Editing a nanobody against a MerR family regulator

The starting design was a 123-residue nanobody (VHH) modelled against a MerR family transcriptional regulator from Actinomycetes, with its CDR2 and CDR3 loops resting on the target's helices and the short loops beside them. Nothing was measured in a laboratory: the structures were predicted, and each effect was judged from a computed assessment of the interface.

Target sequence, possibly one domain of the protein: MSPSDVDPTQGVYGISVAADLVGMDPQSLRLYERRGLLEPARSDGGTRRYSSDDLARLERIGHLLAAGLNLAGIAKVLQLETENARLRAELELAQAPDAAPTPRPTRRRRTD

Starting nanobody: EVQLVESGGGLVQAGGSLRLFCAASGFAVSSKVMSWLRQAPGKRREWVALIMLLGSKNYADSVKDRFTISRDNAKNTVSLQMNSLKPEDTAIYFCARTKITDNVRDEDSVDYWGQGTQVTVSS

Residues are numbered sequentially along each chain, with no antibody scheme. In the binder's CDR2, Leu50 lay against target Ala66, Met52 against Glu59, Gly62 and His63, and Leu53 against Leu21 and Val22. Target Glu59 took hydrogen bonds from binder Ser56 and the backbones of Leu53 and Leu54, while binder Asn58 bonded to the backbone of target His63. In CDR3, Lys99 formed a salt bridge with target Asp25, Ile100 rested on target Met24, and Val104 and Arg105 met the target's helix end at Ala66 and Ala67. Each design was made from the best so far, the incumbent, and compared with it. All edits were in the binder.

1. The first edit, lysine 99 to arginine in CDR3, left computed binding about the same. Both side chains are long and positively charged, and arginine kept the salt bridge to target Asp25. Elsewhere, binder Ser56 lost its hydrogen bond to target Glu59. The starting design remained the incumbent.

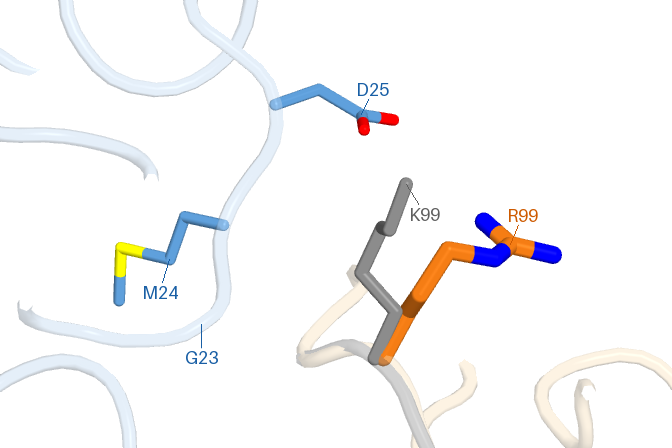
Lysine 99 to arginine, with the old side chain in gray, the new one in orange, and target Gly23, Met24 and Asp25 in blue. The close-ups each come from a single predicted structure, whose polar contacts are dashed; some don't hold up in repeat predictions, and the text doesn't count them.

2. Leucine 54 to phenylalanine in CDR2 was paired with arginine 105 to glycine in CDR3, and the modelled interface deteriorated sharply. Leu54 had lain against target Glu59, while Arg105 had bonded to the backbone of target Ala66 and touched Ala67. Glycine has no side chain to reach that helix end, which may have mattered. However, the nanobody could no longer be placed reliably, so its new contacts were unknown, and neither edit was kept.

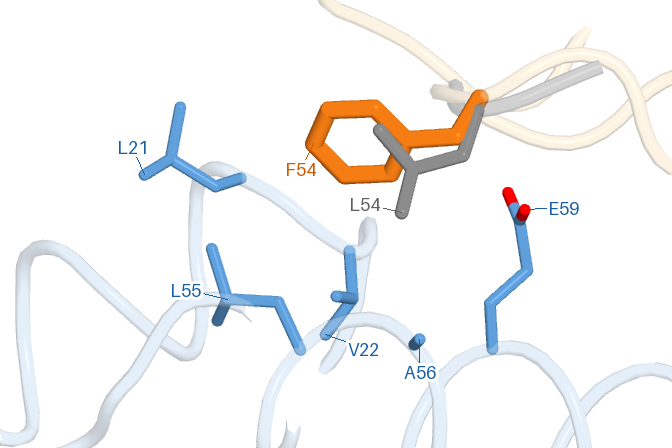
Leucine 54 to phenylalanine, laid onto the earlier pose near target Leu21, Val22 and Glu59.

3. This design combined valine 33 to tyrosine in CDR1, methionine 52 to glycine in CDR2 and isoleucine 100 to tryptophan in CDR3. Computed binding went far down. Val33 had only grazed target Val22 and Gly23, whereas Met52 had covered the target helix around Gly62 and Ile100 had sat on target Met24. The edits plausibly emptied one site while crowding another, but no dependable binding geometry emerged to show this.

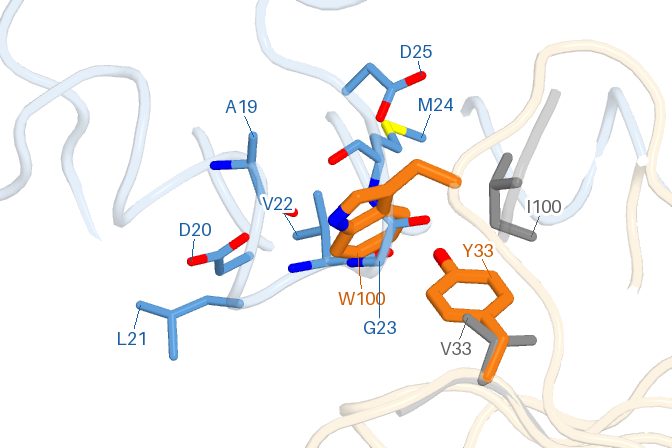
Isoleucine 100 to tryptophan and valine 33 to tyrosine, overlaid on the earlier pose beside target Ala19 through Asp25.

4. Together, asparagine 58 to threonine in CDR2 and threonine 101 to isoleucine and arginine 105 to serine in CDR3 were computed to be strongly unfavorable. Asn58 and Arg105 had bonded to the target backbone at His63 and Ala66 respectively, and Thr101 had scarcely reached target Leu65. Shorter reach at positions 58 and 105 may have cost those bonds, though the predicted complex was too uncertain to tell.

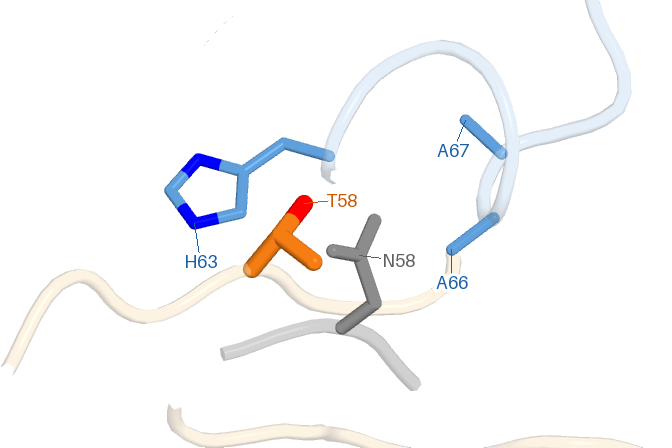
Asparagine 58 to threonine, with target His63, Ala66 and Ala67.

5. With the single CDR3 edit aspartate 102 to valine, the modelled interface improved. The aspartate had made only glancing contact with target Tyr32 and Leu65, whereas valine packed against Leu65 and Leu71. A carboxylate is costly to bury beside leucines, so a small hydrocarbon side chain probably suited this patch better. Binder Arg105 also gained a hydrogen bond to the backbone of target Ala67, while the backbone of binder Leu53 lost its bond to target Glu59. This design became the incumbent.

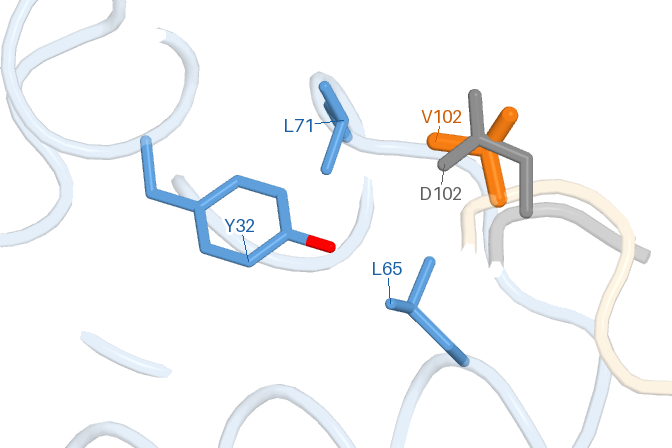
Aspartate 102 to valine, with target Tyr32, Leu65 and Leu71.

6. Asparagine 58 to phenylalanine came with threonine 101 to tyrosine, and computed binding went up. Phe58 gave up the asparagine's hydrogen bonds to target His63 and spread across His63, Ala66 and Ala67. Where Thr101 had hardly engaged the target, Tyr101 lay against its Gln27, Ser28 and Leu31 and made a backbone hydrogen bond to its Tyr32. Binder Ile100 gained a backbone bond to target Ser28, and Leu53 traded contact with target Leu21 for Gly23, while binder Met52 and Leu54 stopped packing against target Glu59. Broader coverage by the rings probably outweighed the losses, although their separate shares were unknown. Both edits were carried forward.

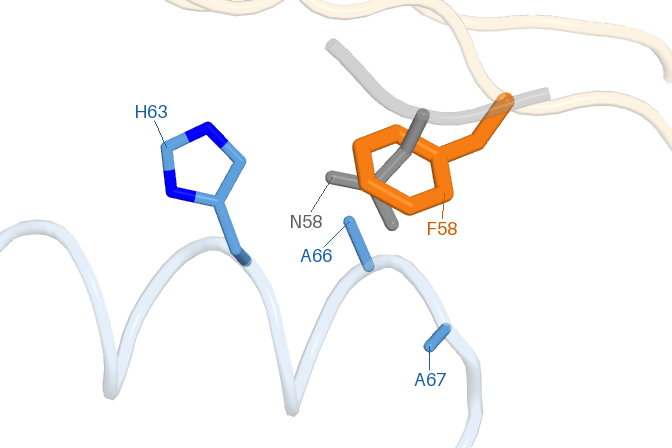
Asparagine 58 to phenylalanine, with target His63, Ala66 and Ala67.

7. Isoleucine 100 to alanine, made alone, was expected to reduce affinity greatly. Ile100 had rested on target Met24 and bonded through its backbone to target Ser28, and with alanine the nanobody found no well-defined placement. Since alanine retains the same backbone groups, the likely cause was the loss of hydrophobic side-chain bulk.

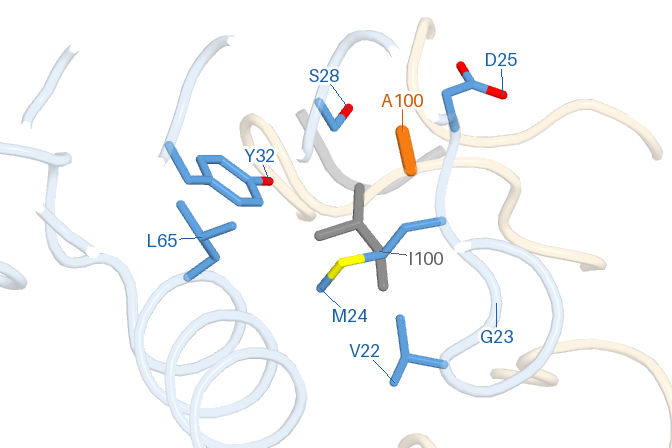
Isoleucine 100 to alanine, with nearby target residues including Met24, Ser28 and Tyr32.

8. The next design carried leucine 54 to lysine, lysine 99 to histidine and arginine 105 to leucine. The modelled interface deteriorated badly. In the incumbent, Leu54 and Lys99 only brushed target Glu59 and Asp25, but Arg105 bonded to the backbones of target Ala66 and Ala67 and also touched Gly68. Backbone carbonyls at a helix end suit a positively charged hydrogen-bond donor, which leucine is not. That made position 105 a reasonable suspect, though the edits were not separated and the new contacts could not be trusted.

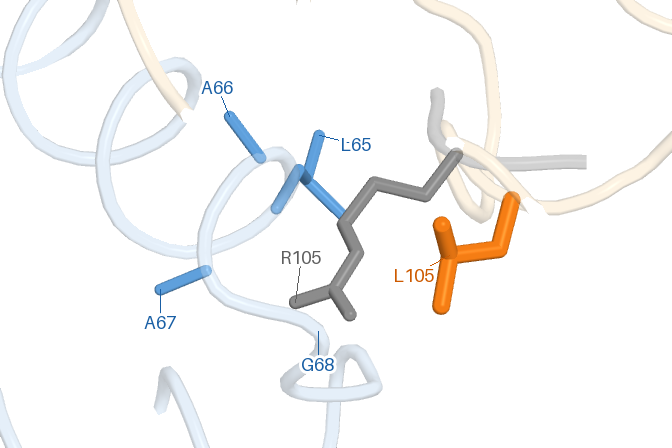
Arginine 105 to leucine, with target Leu65, Ala66, Ala67 and Gly68.

9. Changing methionine 52 to glutamine sent computed binding steeply down. Met52 had lain over target Gly62 and His63, where glycine leaves a shallow space on the helix surface. Glutamine is similar in length but ends in a polar amide, so the site appeared to need nonpolar character as well as reach. No reliable arrangement of the complex was predicted.

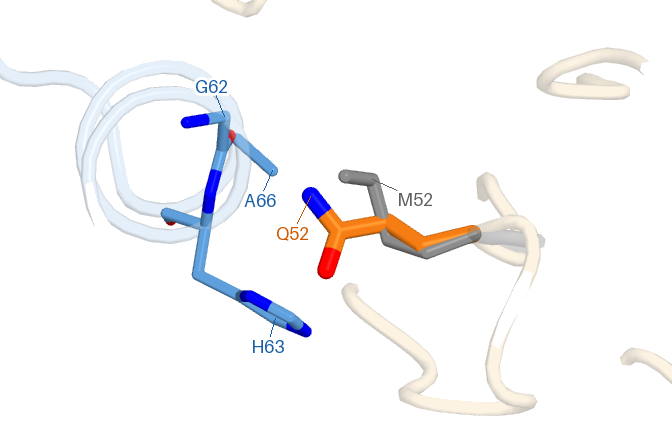
Methionine 52 to glutamine, laid onto the earlier pose by target Gly62, His63 and Ala66.

10. Leucine 53 to isoleucine in CDR2, together with isoleucine 100 to tryptophan, was computed to be highly unfavorable. Leu53 had covered target Val22 and Gly23, and Ile100 the adjacent Met24. Moving a branch toward the backbone and adding a large ring may have spoiled the fit to this stretch, but the nanobody's position became uncertain. As in design 3, tryptophan came with other changes and could not be blamed alone.

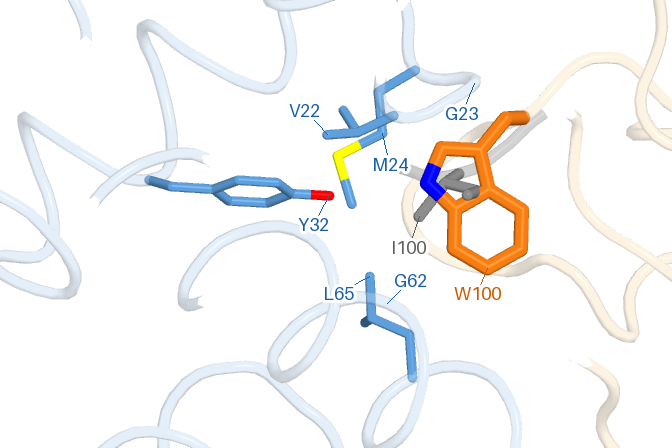
Isoleucine 100 to tryptophan, with target residues including Val22, Gly23, Met24 and Leu65.

11. Serine 56 to arginine in CDR2 and arginine 105 to asparagine were expected to reduce affinity by a wide margin. Ser56 had hydrogen-bonded to target His63, and Arg105 had held the target backbone at Ala66 and Ala67. Asparagine can donate hydrogen bonds but lacks arginine's length and charge, while arginine at 56 may have been too bulky. Without a credible model of the complex, both explanations stayed open.

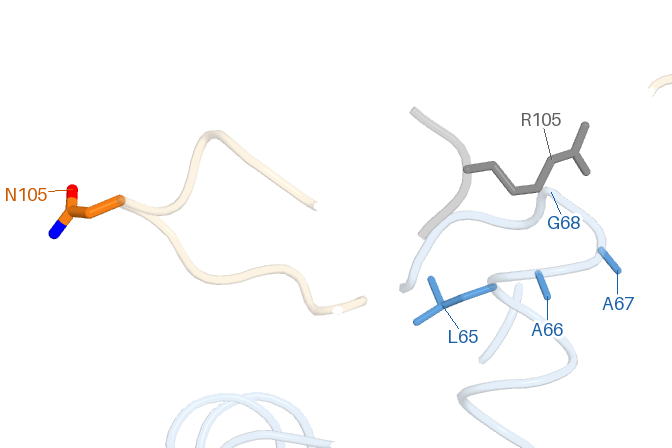
Arginine 105 to asparagine, overlaid on the earlier pose beside target Leu65 through Gly68.

12. At the same positions, serine 56 to alanine and arginine 105 to isoleucine made computed binding go far down. Neither new side chain can form hydrogen bonds, so the links to target His63 and to the backbones of Ala66 and Ala67 were plausibly at stake. The binding geometry was again unresolved, and design 6 remained the incumbent.

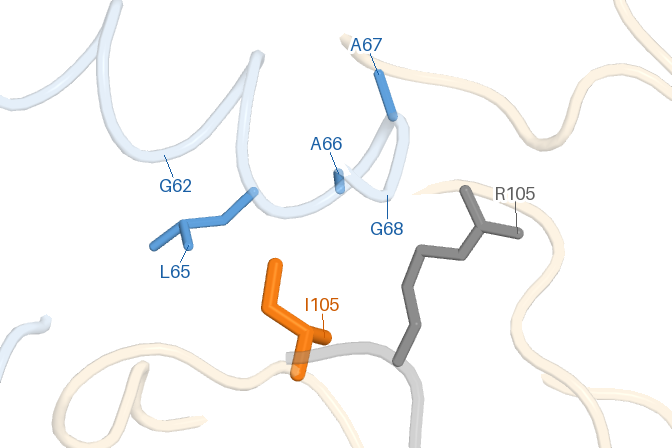
Arginine 105 to isoleucine, with target Gly62 and Leu65 through Gly68.

13. Within CDR2, leucine 50 to phenylalanine was combined with leucine 53 to histidine, and the modelled interface deteriorated severely. Leu50 had touched target Ala66, and Leu53 target Val22 and Gly23. These small nonpolar surfaces may have been poorly matched by rigid rings, one of them polar, although the prediction gave no trustworthy new contacts.

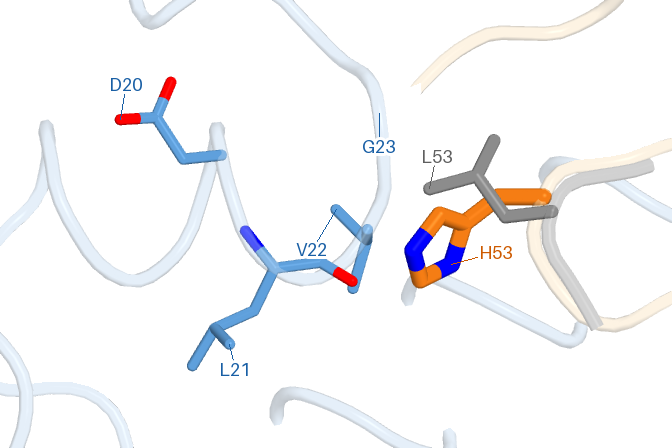
Leucine 53 to histidine, laid onto the earlier pose near target Asp20, Leu21, Val22 and Gly23.

14. Serine 31 to lysine in CDR1, leucine 54 to tyrosine and lysine 99 to arginine were jointly expected to enhance affinity. Position 31 only skimmed target Gly23 before and after. Tyr54 turned a marginal contact into packing against target Glu59 and added a hydrogen bond to the backbone of target Leu21, a dual role suited to a ring bearing a hydroxyl. Arg99 formed a salt bridge with target Asp25, which the incumbent's lysine had scarcely reached. The contacts pointed to positions 54 and 99, but arginine alone had been neutral in design 1, when lysine already made that bridge, so the credit could not be divided. All three edits entered the new incumbent.

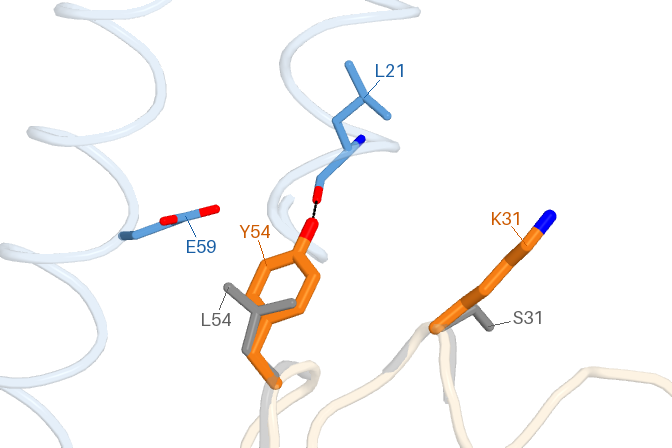
Leucine 54 to tyrosine and serine 31 to lysine, with target Leu21 and Glu59.

15. On its own, phenylalanine 58 to leucine was computed to be very unfavorable. The ring had spanned target His63, Ala66 and Ala67, and without it the nanobody could not be positioned with confidence. Hydrophobicity alone seemed insufficient. Leucine offered neither the broad face of phenylalanine nor the hydrogen bonds of the earlier asparagine.

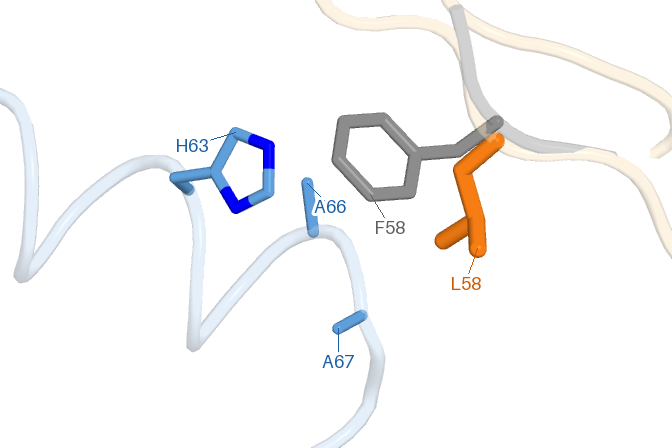
Phenylalanine 58 to leucine, overlaid on the earlier pose by target His63, Ala66 and Ala67.

16. After serine 56 to threonine in CDR2 and valine 104 to methionine in CDR3, computed binding was essentially unchanged. Thr56 packed against target His63, which serine now only brushed, and Met104 kept the valine's contacts with target Leu65 and Ala66 while extending to Gly62. Packing on target Ala66 was gained by binder Met52 and lost by Arg105. The added contacts brought no clear predicted benefit, and the incumbent stayed.

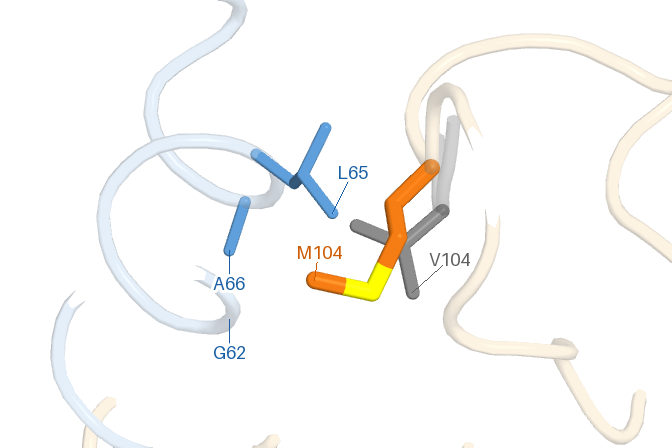
Valine 104 to methionine, with target Gly62, Leu65 and Ala66.

17. Leucine 50 to methionine, arginine 99 to asparagine and valine 102 to phenylalanine were made together, and the modelled interface deteriorated greatly. Met50 only grazed target His63 and Ala66, where leucine had packed against Ala66. Asn99 lost the salt bridge to target Asp25 and found no stable partner. Phe102 left target Leu71 and barely reached Ser28 and Tyr32. The whole nanobody shifted: Leu53 lost target Gly23, Phe58 lost target Ala66, and Tyr54 bonded to target Ser52 in place of Leu21. Renewed contacts from binder Met52 and Leu53 to target Glu59 did not compensate. Lost charge and excess bulk were plausible causes, and none of the edits was kept.

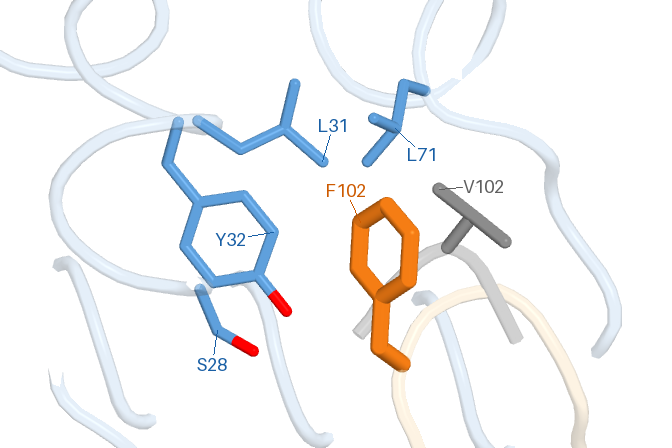
Valine 102 to phenylalanine, with target Ser28, Leu31, Tyr32 and Leu71.

The best design overall was design 14, with a confidently predicted interface and computed binding far above the start. It carried serine 31 to lysine, leucine 54 to tyrosine, asparagine 58 to phenylalanine, lysine 99 to arginine, threonine 101 to tyrosine and aspartate 102 to valine.

Final nanobody: EVQLVESGGGLVQAGGSLRLFCAASGFAVSKKVMSWLRQAPGKRREWVALIMLYGSKFYADSVKDRFTISRDNAKNTVSLQMNSLKPEDTAIYFCARTRIYVNVRDEDSVDYWGQGTQVTVSS

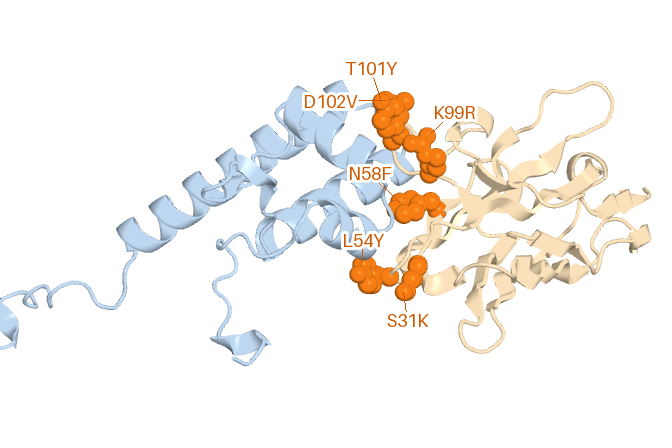
The whole final complex, with the target in pale blue, the binder in pale orange and the side chains that differ from the start as orange spheres.

Against this target, the predictions favored closely fitted nonpolar side chains supported by a few polar anchors. In the binder's CDR2, that meant methionine at 52 over target Gly62 and His63, and phenylalanine at 58 across target His63, Ala66 and Ala67. In CDR3, it meant isoleucine at 100 on target Met24 and a compact hydrophobe, valine, at 102 by target Leu71. Single edits supported each of these choices.

Combined edits gave less direct support to leucines at 50 and 53, tyrosine at 54 between target Leu21 and Glu59, and tyrosine at 101 along the target helix from Gln27 to Tyr32. The favored polar anchors were a positive charge at 99 facing target Asp25 and arginine at 105 at the backbone of target Ala66 and Ala67. Positions 56 and 104 tolerated threonine and methionine together.

The predictions disfavored a polar amide at 52, leucine at 58, alanine at 100 and a negative charge at 102. Every design that replaced Arg105, or put a ring at 50, 53, 100 or 102, also had far lower computed binding, though those changes always came with other edits.